Nanobody variants against a DUF1488 domain-containing protein

The nanobody covers a largely helical surface of its target, a DUF1488 domain-containing protein from Burkholderiaceae. Two exposed leucines form the middle of this patch, with charged and polar side chains and an accessible loop backbone around them.

Target sequence: MPLPSIYLTAPMASTDSEIWFSAFGFGWGYAAYALTPDTLREHLGAADTSHRQLLLAFELNRQRILRAVALCPLPLDGERVTLLPSDL

Starting nanobody: EVQLVESGGGLVQPGGSLTLSCAASGFTVSTYVMAWYRQAPGKKRELVAGINTDGNTVYADSVKGRFTISRDNAKNSVYLQMNSLRAEDTAVYYCAARDPYPYSTSGDSDYWGQGTLVTVSS

Predicted complex (target, then binder):
């Protein structure tokens, strides 16, 4: 089954060291997401929780993150969704 | 024409070491995020190690302390030193170059090599 064309925005680090990003696509929609520092460190290869490390881990796992987003239901309430390790 | 050519794979005993090389042509490795990924039979491709334009590195937990990524800008090459190899490290290893722009999200990487096989077996 073909997946819709979904794109991830550039990530940003929040003041709590979460990595915030959004996904969007024509015919799919728009949704906001977060990855926690622990998820990036323990599952996506960041060496520590510095913003530089968290952002690099995001960049290197972009396709894995995209697949996780594509398999989750679109959130109906517009709230930012935290991706869990089980989603990856 | 852009090319990434991996070399250095082979058969090695558990506990042994190998150095993988990735020679790049058609672009400058220091301007890209460079990475090694691996794929074992029947499994999805996974990140092994990466190095960004500033020299910051990321490692998968399974290889931390055993593998080291490095870059030699004069030779336009990236290396993966693999020590204390285990059977579960058996895979085809791929070199990849990623666009460093933060909003470039159209795929895994801009360029990929063809891969080099590493087999860890007694």
């Amino acid at each position: 089954m073909p997946l819709p064309s979904i794109y991830l925005t550039a990530p940003m680090a929040s003041t709590d060291s979460e990595i915030w990003f959004s996904a969007f696509g024509f015919g799919w929609g728009y949704a906001a997401y977060a990855l926690t520092p622990d998820t990036l460190r323990e599952h996506l290869g960041a060496a520590d929780t510095s913003h530089r490390q968290l952002l690099l881990a995001f960049e290197l796992n972009r396709q894995r993150i995209l697949r996780a987003v594509a398999l989750c239901p679109l959130p109906l309430d517009g709230e930012r969704v935290t991706l869990l390790p089980s989603d990856l | 024409e852009v090319q990434l050519v991996e070399s250095g794979g082979g058969l090695v005993q558990p506990g042994g070491s190998l150095t993988l090389s990735c020679a790049a042509s058609g672009f400058t490795v220091s301007t890209y995020v460079m990475a090694w990924y691996r794929q074992a039979p029947g499994k999805k491709r996974e990140l092994v190690a990466g190095i960004n334009t500033d020299g910051n590195t990321v490692y998968a937990d399974s290889v931390k302390g055993r593998f080291t990524i490095s870059r030699d800008n004069a030779k336009n090459s990236v290396y993966l030193q693999m020590n204390s190899l285990r059977a579960e490290d058996t895979a085809v290893y791929y070199c990849a170059a990623r666009d460093p722009y933060p909003y470039s999200t159209s795929g895994d990487s801009d360029y990929w090599g063809q891969g080099t096989l590493v087999t860890v077996s007694s």

Residues are numbered sequentially along each chain, without an antibody numbering scheme. At the start, the binder's CDR2 lies across target Leu56, its CDR1 and framework meet target Leu60, and its CDR3 reaches target Glu59 and Arg62. Every structure and outcome here is computed rather than measured, with each design judged at its predicted interface.

1. Compared with the starting design, the candidate carrying leucine in place of Gly50 and threonine in place of Asp108 shows a loss of predicted affinity. Binder Gly50, in CDR2, only grazes target Leu60, while Asp108, in CDR3, has no stable partner. The candidate cannot be placed reliably on the target, so crowding by the leucine is only a possibility.

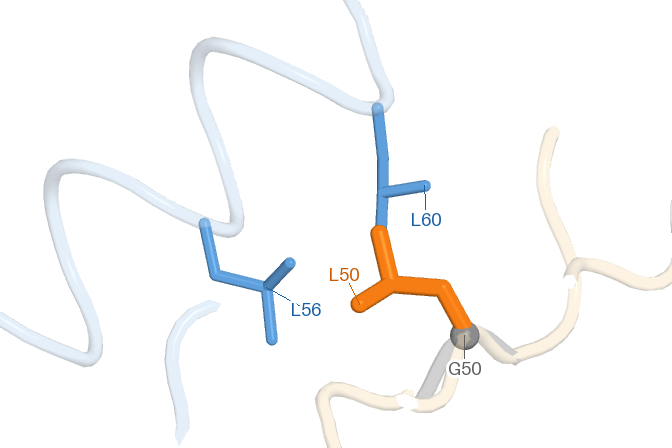
Leucine in place of Gly50, overlaid on the earlier pose near target Leu56 and Leu60, with the old residue gray, the new one orange and the target's blue. In every panel, a dashed line is a polar contact in that particular model; the description keeps to bonds found in a majority of the models.

2. We evaluate tryptophan in place of Val58 with histidine in place of Thr105, a pairing that hurts predicted binding. In CDR2, Val58 nestles against target Gly45, Leu56, Ala57 and Leu60, whereas CDR3's Thr105 just brushes target Tyr7. An indole may be too large for the valine's niche, but no dependable pose emerges to show this.

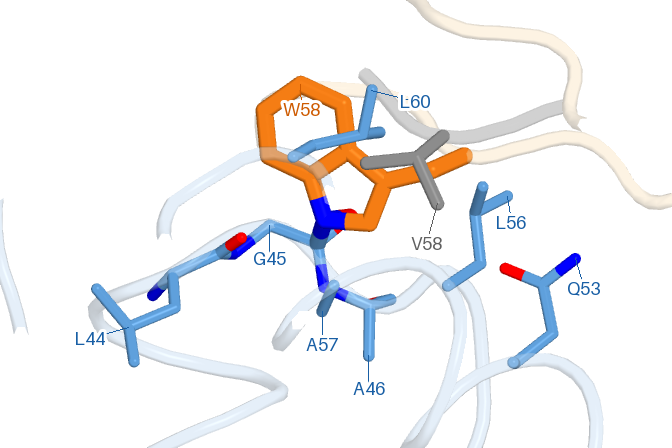
Tryptophan in place of Val58, with target residues including Gly45, Leu56, Ala57 and Leu60.

3. Following substitution of tryptophan in place of Asp54 and lysine in place of Gly107, the nanobody is predicted to bind more weakly. CDR2's Asp54 forms a salt bridge with target Arg52, and CDR3's Gly107 makes no lasting contact. The new pose is uncertain, though losing the acid and adding a positive charge plausibly suits this arginine-bearing surface poorly.

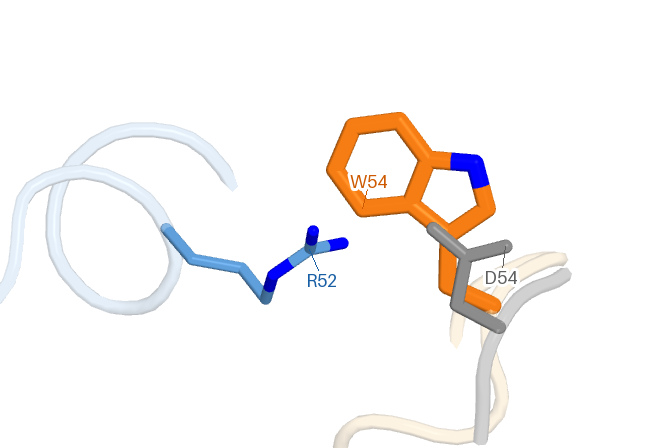
Tryptophan in place of Asp54, overlaid on the earlier pose beside target Arg52.

4. If we introduce leucine in place of Gly50 and tryptophan in place of Asn56, we see looser modelled binding. Both CDR2 residues touch the target only lightly, the glycine at Leu60 and the asparagine at Arg52, Gln53 and Leu56. Their bulkier replacements yield no trustworthy pose, suggesting that light contact need not mean spare room.

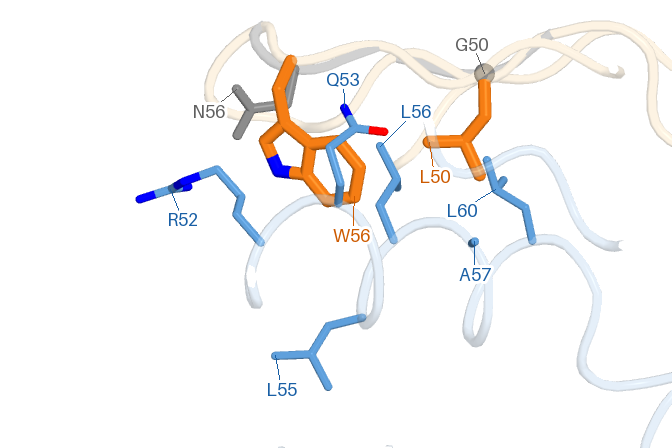
Leucine in place of Gly50 and tryptophan in place of Asn56, overlaid on the earlier pose near target Arg52, Gln53, Leu56 and Leu60.

5. Our model estimates that methionine in place of Arg98, with valine in place of Ser104, diminishes binding. In CDR3, Arg98 hydrogen-bonds to the backbone of target Glu59 and sits near target Arg62, which binder Ser104 skims. Methionine removes the like-charge pairing but also the side-chain donor, perhaps the greater cost. The candidate's own contacts remain unresolved.

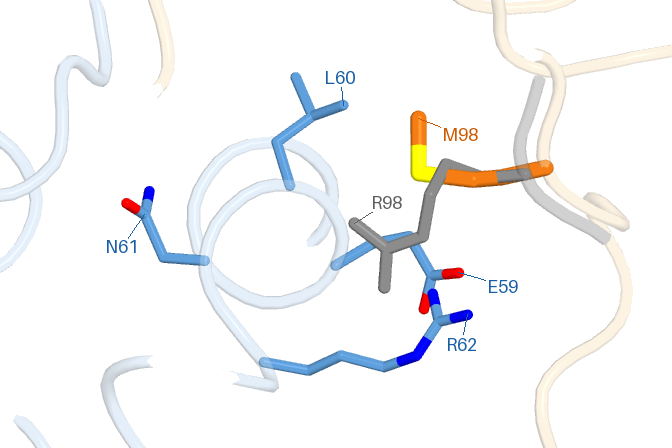
Methionine in place of Arg98, with target Glu59 through Arg62.

6. Given histidine in place of Arg98 and alanine in place of Pro102, the nanobody is predicted to bind worse. CDR3's Pro102 makes only glancing contact with target Ala10 and Pro11. Histidine may fall short of the target Glu59 backbone that arginine reaches, but there is no reliable pose, and either substitution could be responsible.

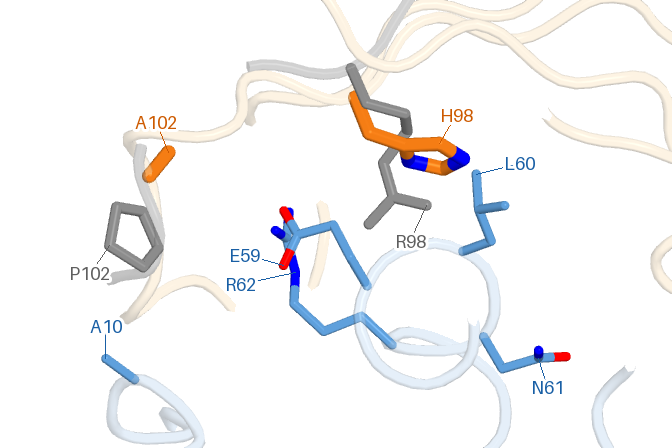
Histidine in place of Arg98 and alanine in place of Pro102, with target Ala10 and Glu59 through Arg62.

7. Compared with the starting design, still the current lead, the candidate carrying phenylalanine in place of Val29 and arginine in place of Pro102 shows a large gain in predicted affinity. Their own contacts do not explain it: position 29, in CDR1, has no stable target contact before or after, and the arginine finds none either. Elsewhere, binder Asn56 now hydrogen-bonds to target Gln53 and rests against Leu56, while binder Val58 leaves target Leu60. The effect may be indirect, through loop shape. Both substitutions are carried forward.

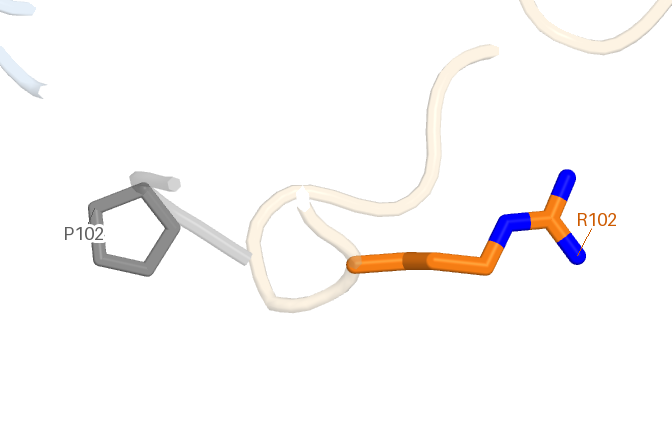
Arginine in place of Pro102, with the old binder overlaid on the new pose and no target residue close enough to draw.

8. We evaluate alanine in place of Val58 with serine in place of Asp108, which badly hurts predicted binding. In the current lead, Val58 lies against target Gly45, Leu56 and Ala57, and binder Asp108 now meets target Gln63. Trimming both side chains probably sacrifices that packing, although the resulting pose is too uncertain to inspect.

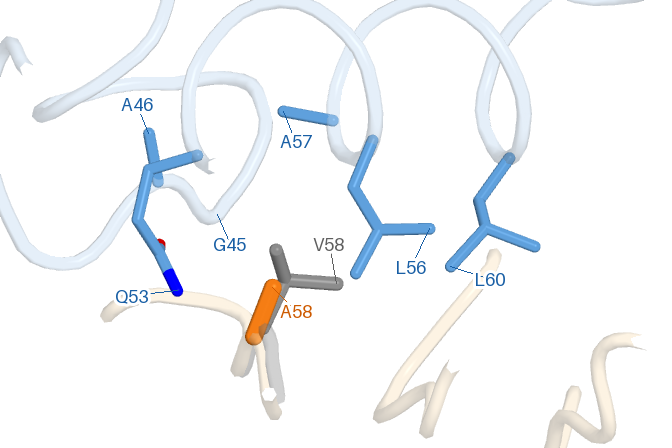
Alanine in place of Val58, overlaid on the earlier pose near target Gly45, Leu56 and Ala57.

9. With asparagine in place of Arg98, the nanobody is expected to bind far more weakly. The arginine leans on target Glu59, and without it no convincing pose forms. This lone substitution suggests that its length or charge is worth having despite the nearby target Arg62.

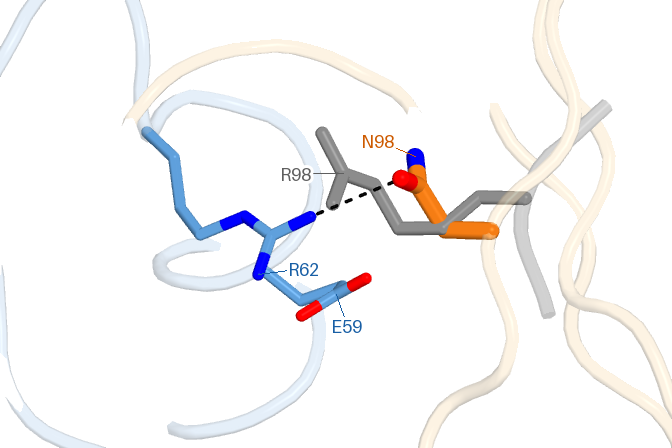
Asparagine in place of Arg98, with target Glu59 and Arg62.

10. If we introduce glutamine in place of Gly50 and serine in place of Tyr103, we see much looser predicted binding. The glycine grazes target Leu60, and the CDR3 tyrosine grazes target Arg62. Such faint contacts explain little, and the new pose is unreliable. Crowding in CDR2 and lost support within CDR3 are both possible.

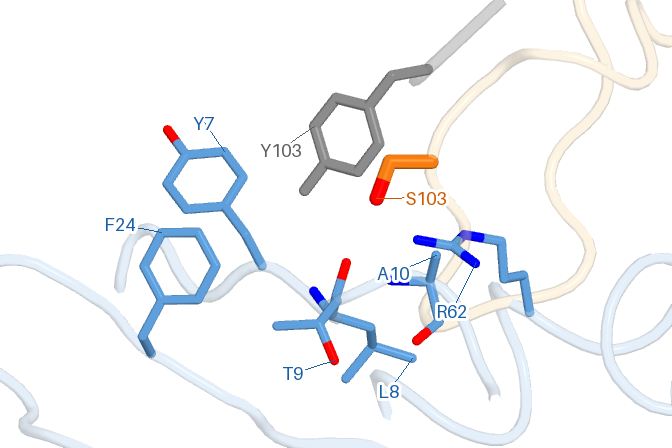
Serine in place of Tyr103, overlaid on the earlier pose near target Tyr7 through Ala10, Phe24 and Arg62.

11. Our model estimates that phenylalanine in place of Gly50, with leucine in place of Gly107, greatly diminishes binding. The first glycine lightly touches target Leu60, and the second target Arg62 and Gln63. The candidate has no well-defined pose. Leucine, glutamine and phenylalanine at binder position 50 each accompany a loss, which suggests limited space, though none is tested alone.

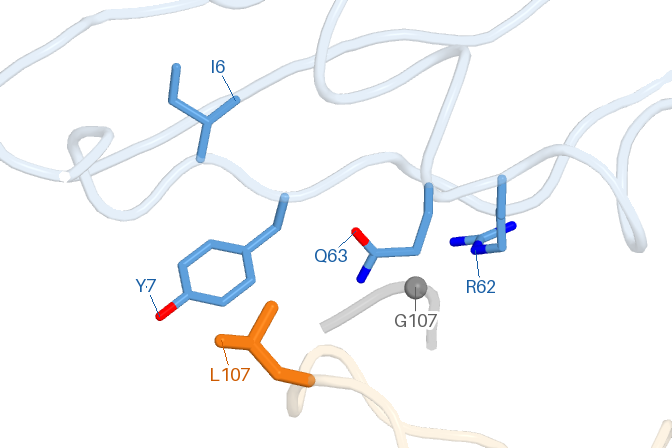
Leucine in place of Gly107, overlaid on the earlier pose near target Ile6, Tyr7, Arg62 and Gln63.

12. Given only threonine in place of Asp108, the nanobody is expected to bind much worse. The aspartate rests against target Gln63, whereas threonine holds no stable contact, and binder Asn56 also loses its packing against target Leu56. The acid may help position CDR3, with effects that spread across the interface.

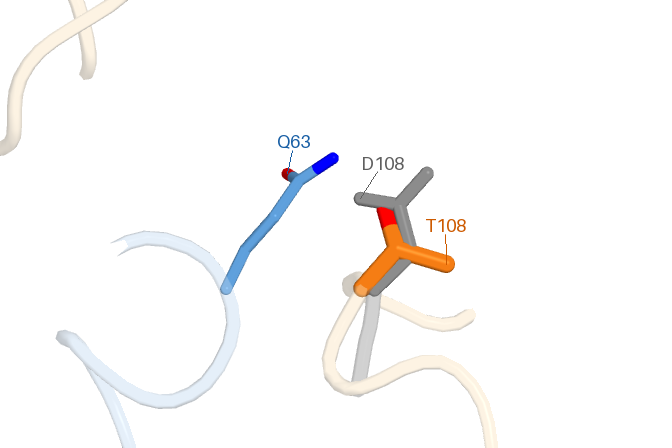
Threonine in place of Asp108, with target Gln63.

13. Compared with the current lead, the candidate carrying tyrosine in place of Asn56 and asparagine in place of Arg98 shows a large loss of predicted affinity. Binder Asn56 hydrogen-bonds to target Gln53 and the Arg52 backbone and lies against target Arg52 and Leu56, while binder Arg98 meets target Glu59. No credible pose remains. The substitution at 98 is already very costly alone, so tyrosine's share is unknown.

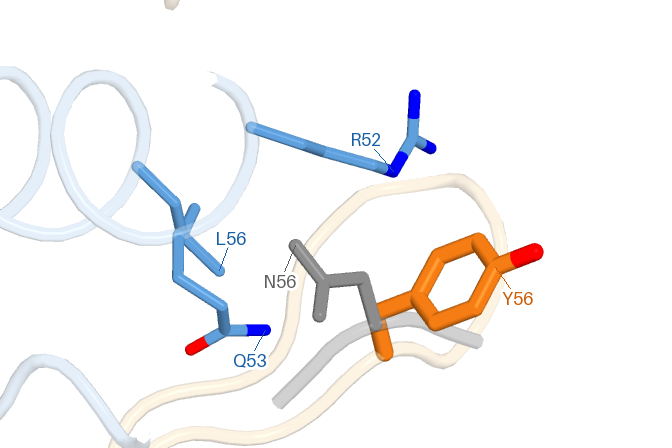
Tyrosine in place of Asn56, with target Arg52, Gln53 and Leu56.

14. We evaluate asparagine in place of Gly107, which helps predicted binding. Where glycine merely brushes target Arg62 and Gln63, asparagine hydrogen-bonds to the backbone of target Ile6 and Leu8, sits against Leu66, and bonds through its own backbone to target Gln63. A small amide seems well suited to the exposed peptide groups of the target's N-terminal loop. This candidate becomes the current lead.

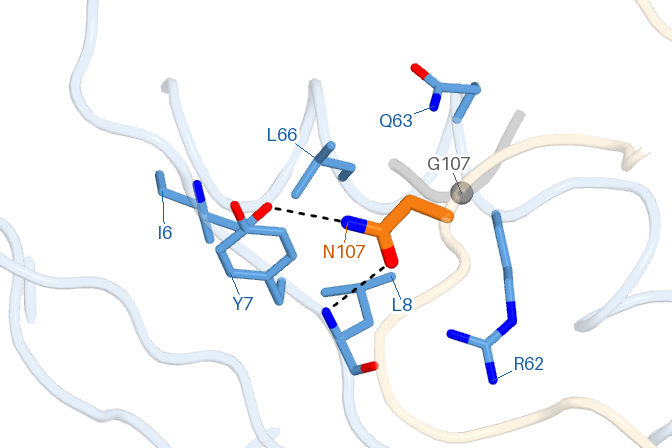
Asparagine in place of Gly107, with target Ile6 through Leu8, Arg62, Gln63 and Leu66.

15. With isoleucine in place of Val33 and alanine in place of Ser104, the nanobody is predicted to bind more strongly. In CDR1, valine touches only target Leu60, while isoleucine spans Leu56 and Leu60, plausibly burying more of this hydrophobic patch. Binder position 104, previously without a stable contact, makes a backbone hydrogen bond to target Arg62, and binder Asn56 picks up one to the target Arg52 backbone. The credit cannot be divided, and both substitutions are kept.

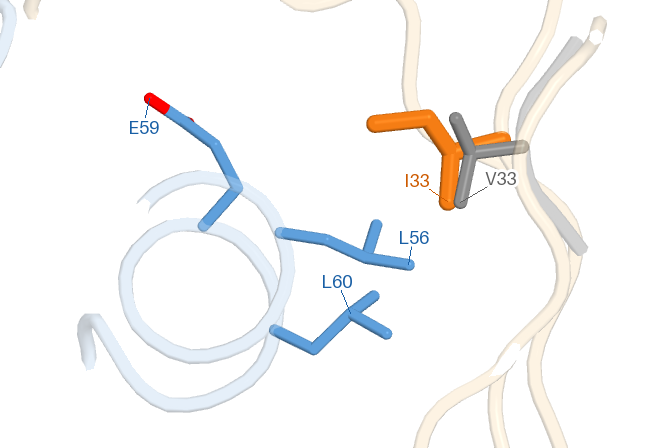
Isoleucine in place of Val33, with target Leu56, Glu59 and Leu60.

16. If we introduce isoleucine in place of Asn52 and valine in place of Asn107, we see far looser modelled binding. The CDR2 isoleucine keeps contact with target Leu56 and adds Arg52, but valine, lacking an amide, loses everything binder Asn107 holds. Binder Val58 regains target Leu60, while binder Asn56 loses its bond to target Arg52 and its packing against Leu56, and binder Asp108 leaves target Gln63. The lost hydrogen bonds probably outweigh the added packing, though neither substitution is isolated.

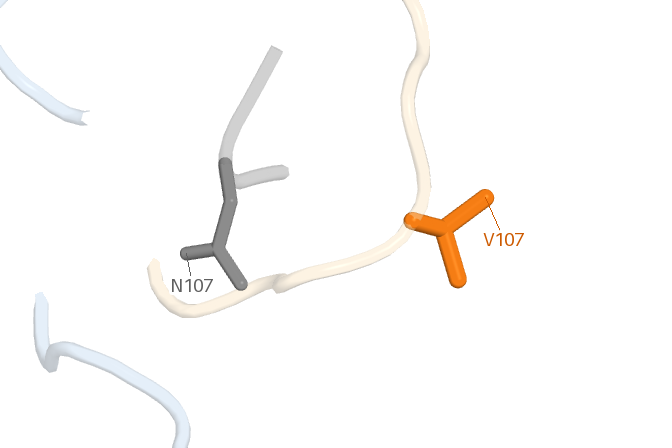
Valine in place of Asn107, with the old binder overlaid on the new pose and no target residue close enough to draw.

17. Our model estimates that isoleucine in place of Ala35 sharply diminishes binding. This CDR1 alanine scarcely reaches target Leu60, and isoleucine packs against it. However, binder Ile33 loses that leucine, binder Tyr37 loses its hydrogen bond to the leucine's backbone, and binder Lys44 no longer rests against target Arg67. New contacts from binder Val58, Arg98 and Tyr103 to target Leu60, Glu59 and Thr9, respectively, do not compensate. The larger side chain appears to displace its neighbours.

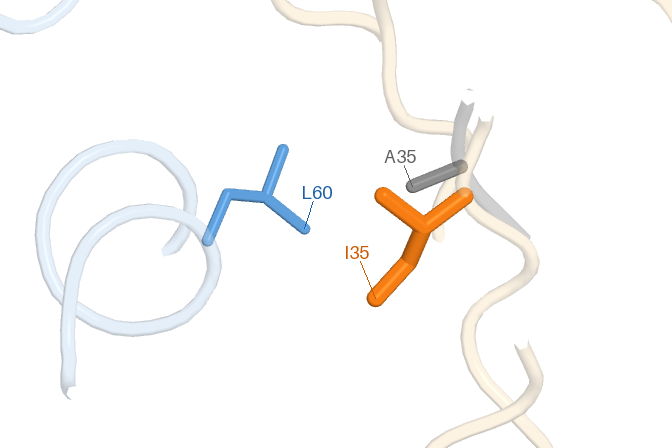
Isoleucine in place of Ala35, with target Leu60.

The best design overall is candidate 15, predicted to bind far better than the start and with a confidently modelled interface. Its new residues are Phe29, Ile33, Arg102, Ala104 and Asn107.

Final nanobody: EVQLVESGGGLVQPGGSLTLSCAASGFTFSTYIMAWYRQAPGKKRELVAGINTDGNTVYADSVKGRFTISRDNAKNSVYLQMNSLRAEDTAVYYCAARDPYRYATSNDSDYWGQGTLVTVSS

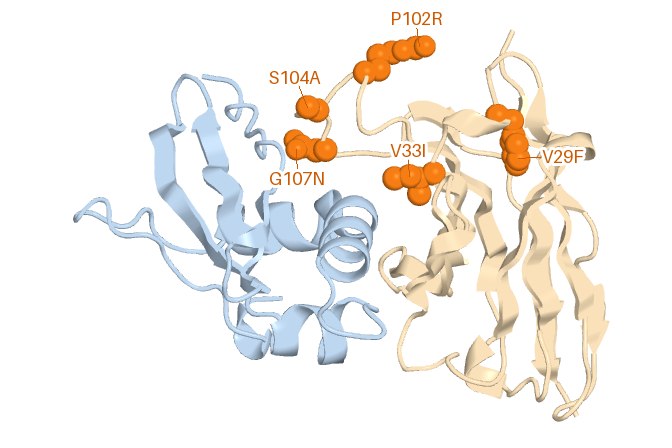
The whole final complex, with the target pale blue, the binder pale orange and the side chains that differ from the start as orange spheres.

The predictions favor moderately sized hydrophobic side chains over target Leu56 and Leu60, supplied by binder Ile33, Leu47 and Val58, with binder Tyr37 bonding to the target backbone. Around that centre they favor matched polar partners: binder Asp54 and Arg98 in salt bridges with target Arg52 and Glu59, binder Asn56 and Asp108 at target Gln53 and Gln63, and an amide at binder position 107 for the backbone of target Ile6 and Leu8. Binder Phe29 and Arg102 are favored as a pair, despite making no stable target contact.

The predictions most clearly disfavor isoleucine at binder position 35, asparagine at 98 and threonine at 108. With less certainty, because those substitutions come in pairs, they also disfavor enlarging binder Gly50, resizing Val58, placing aromatic rings at 54 or 56, or making 107 hydrophobic. On this surface, added bulk appears useful only where it leaves the surrounding hydrogen bonds intact.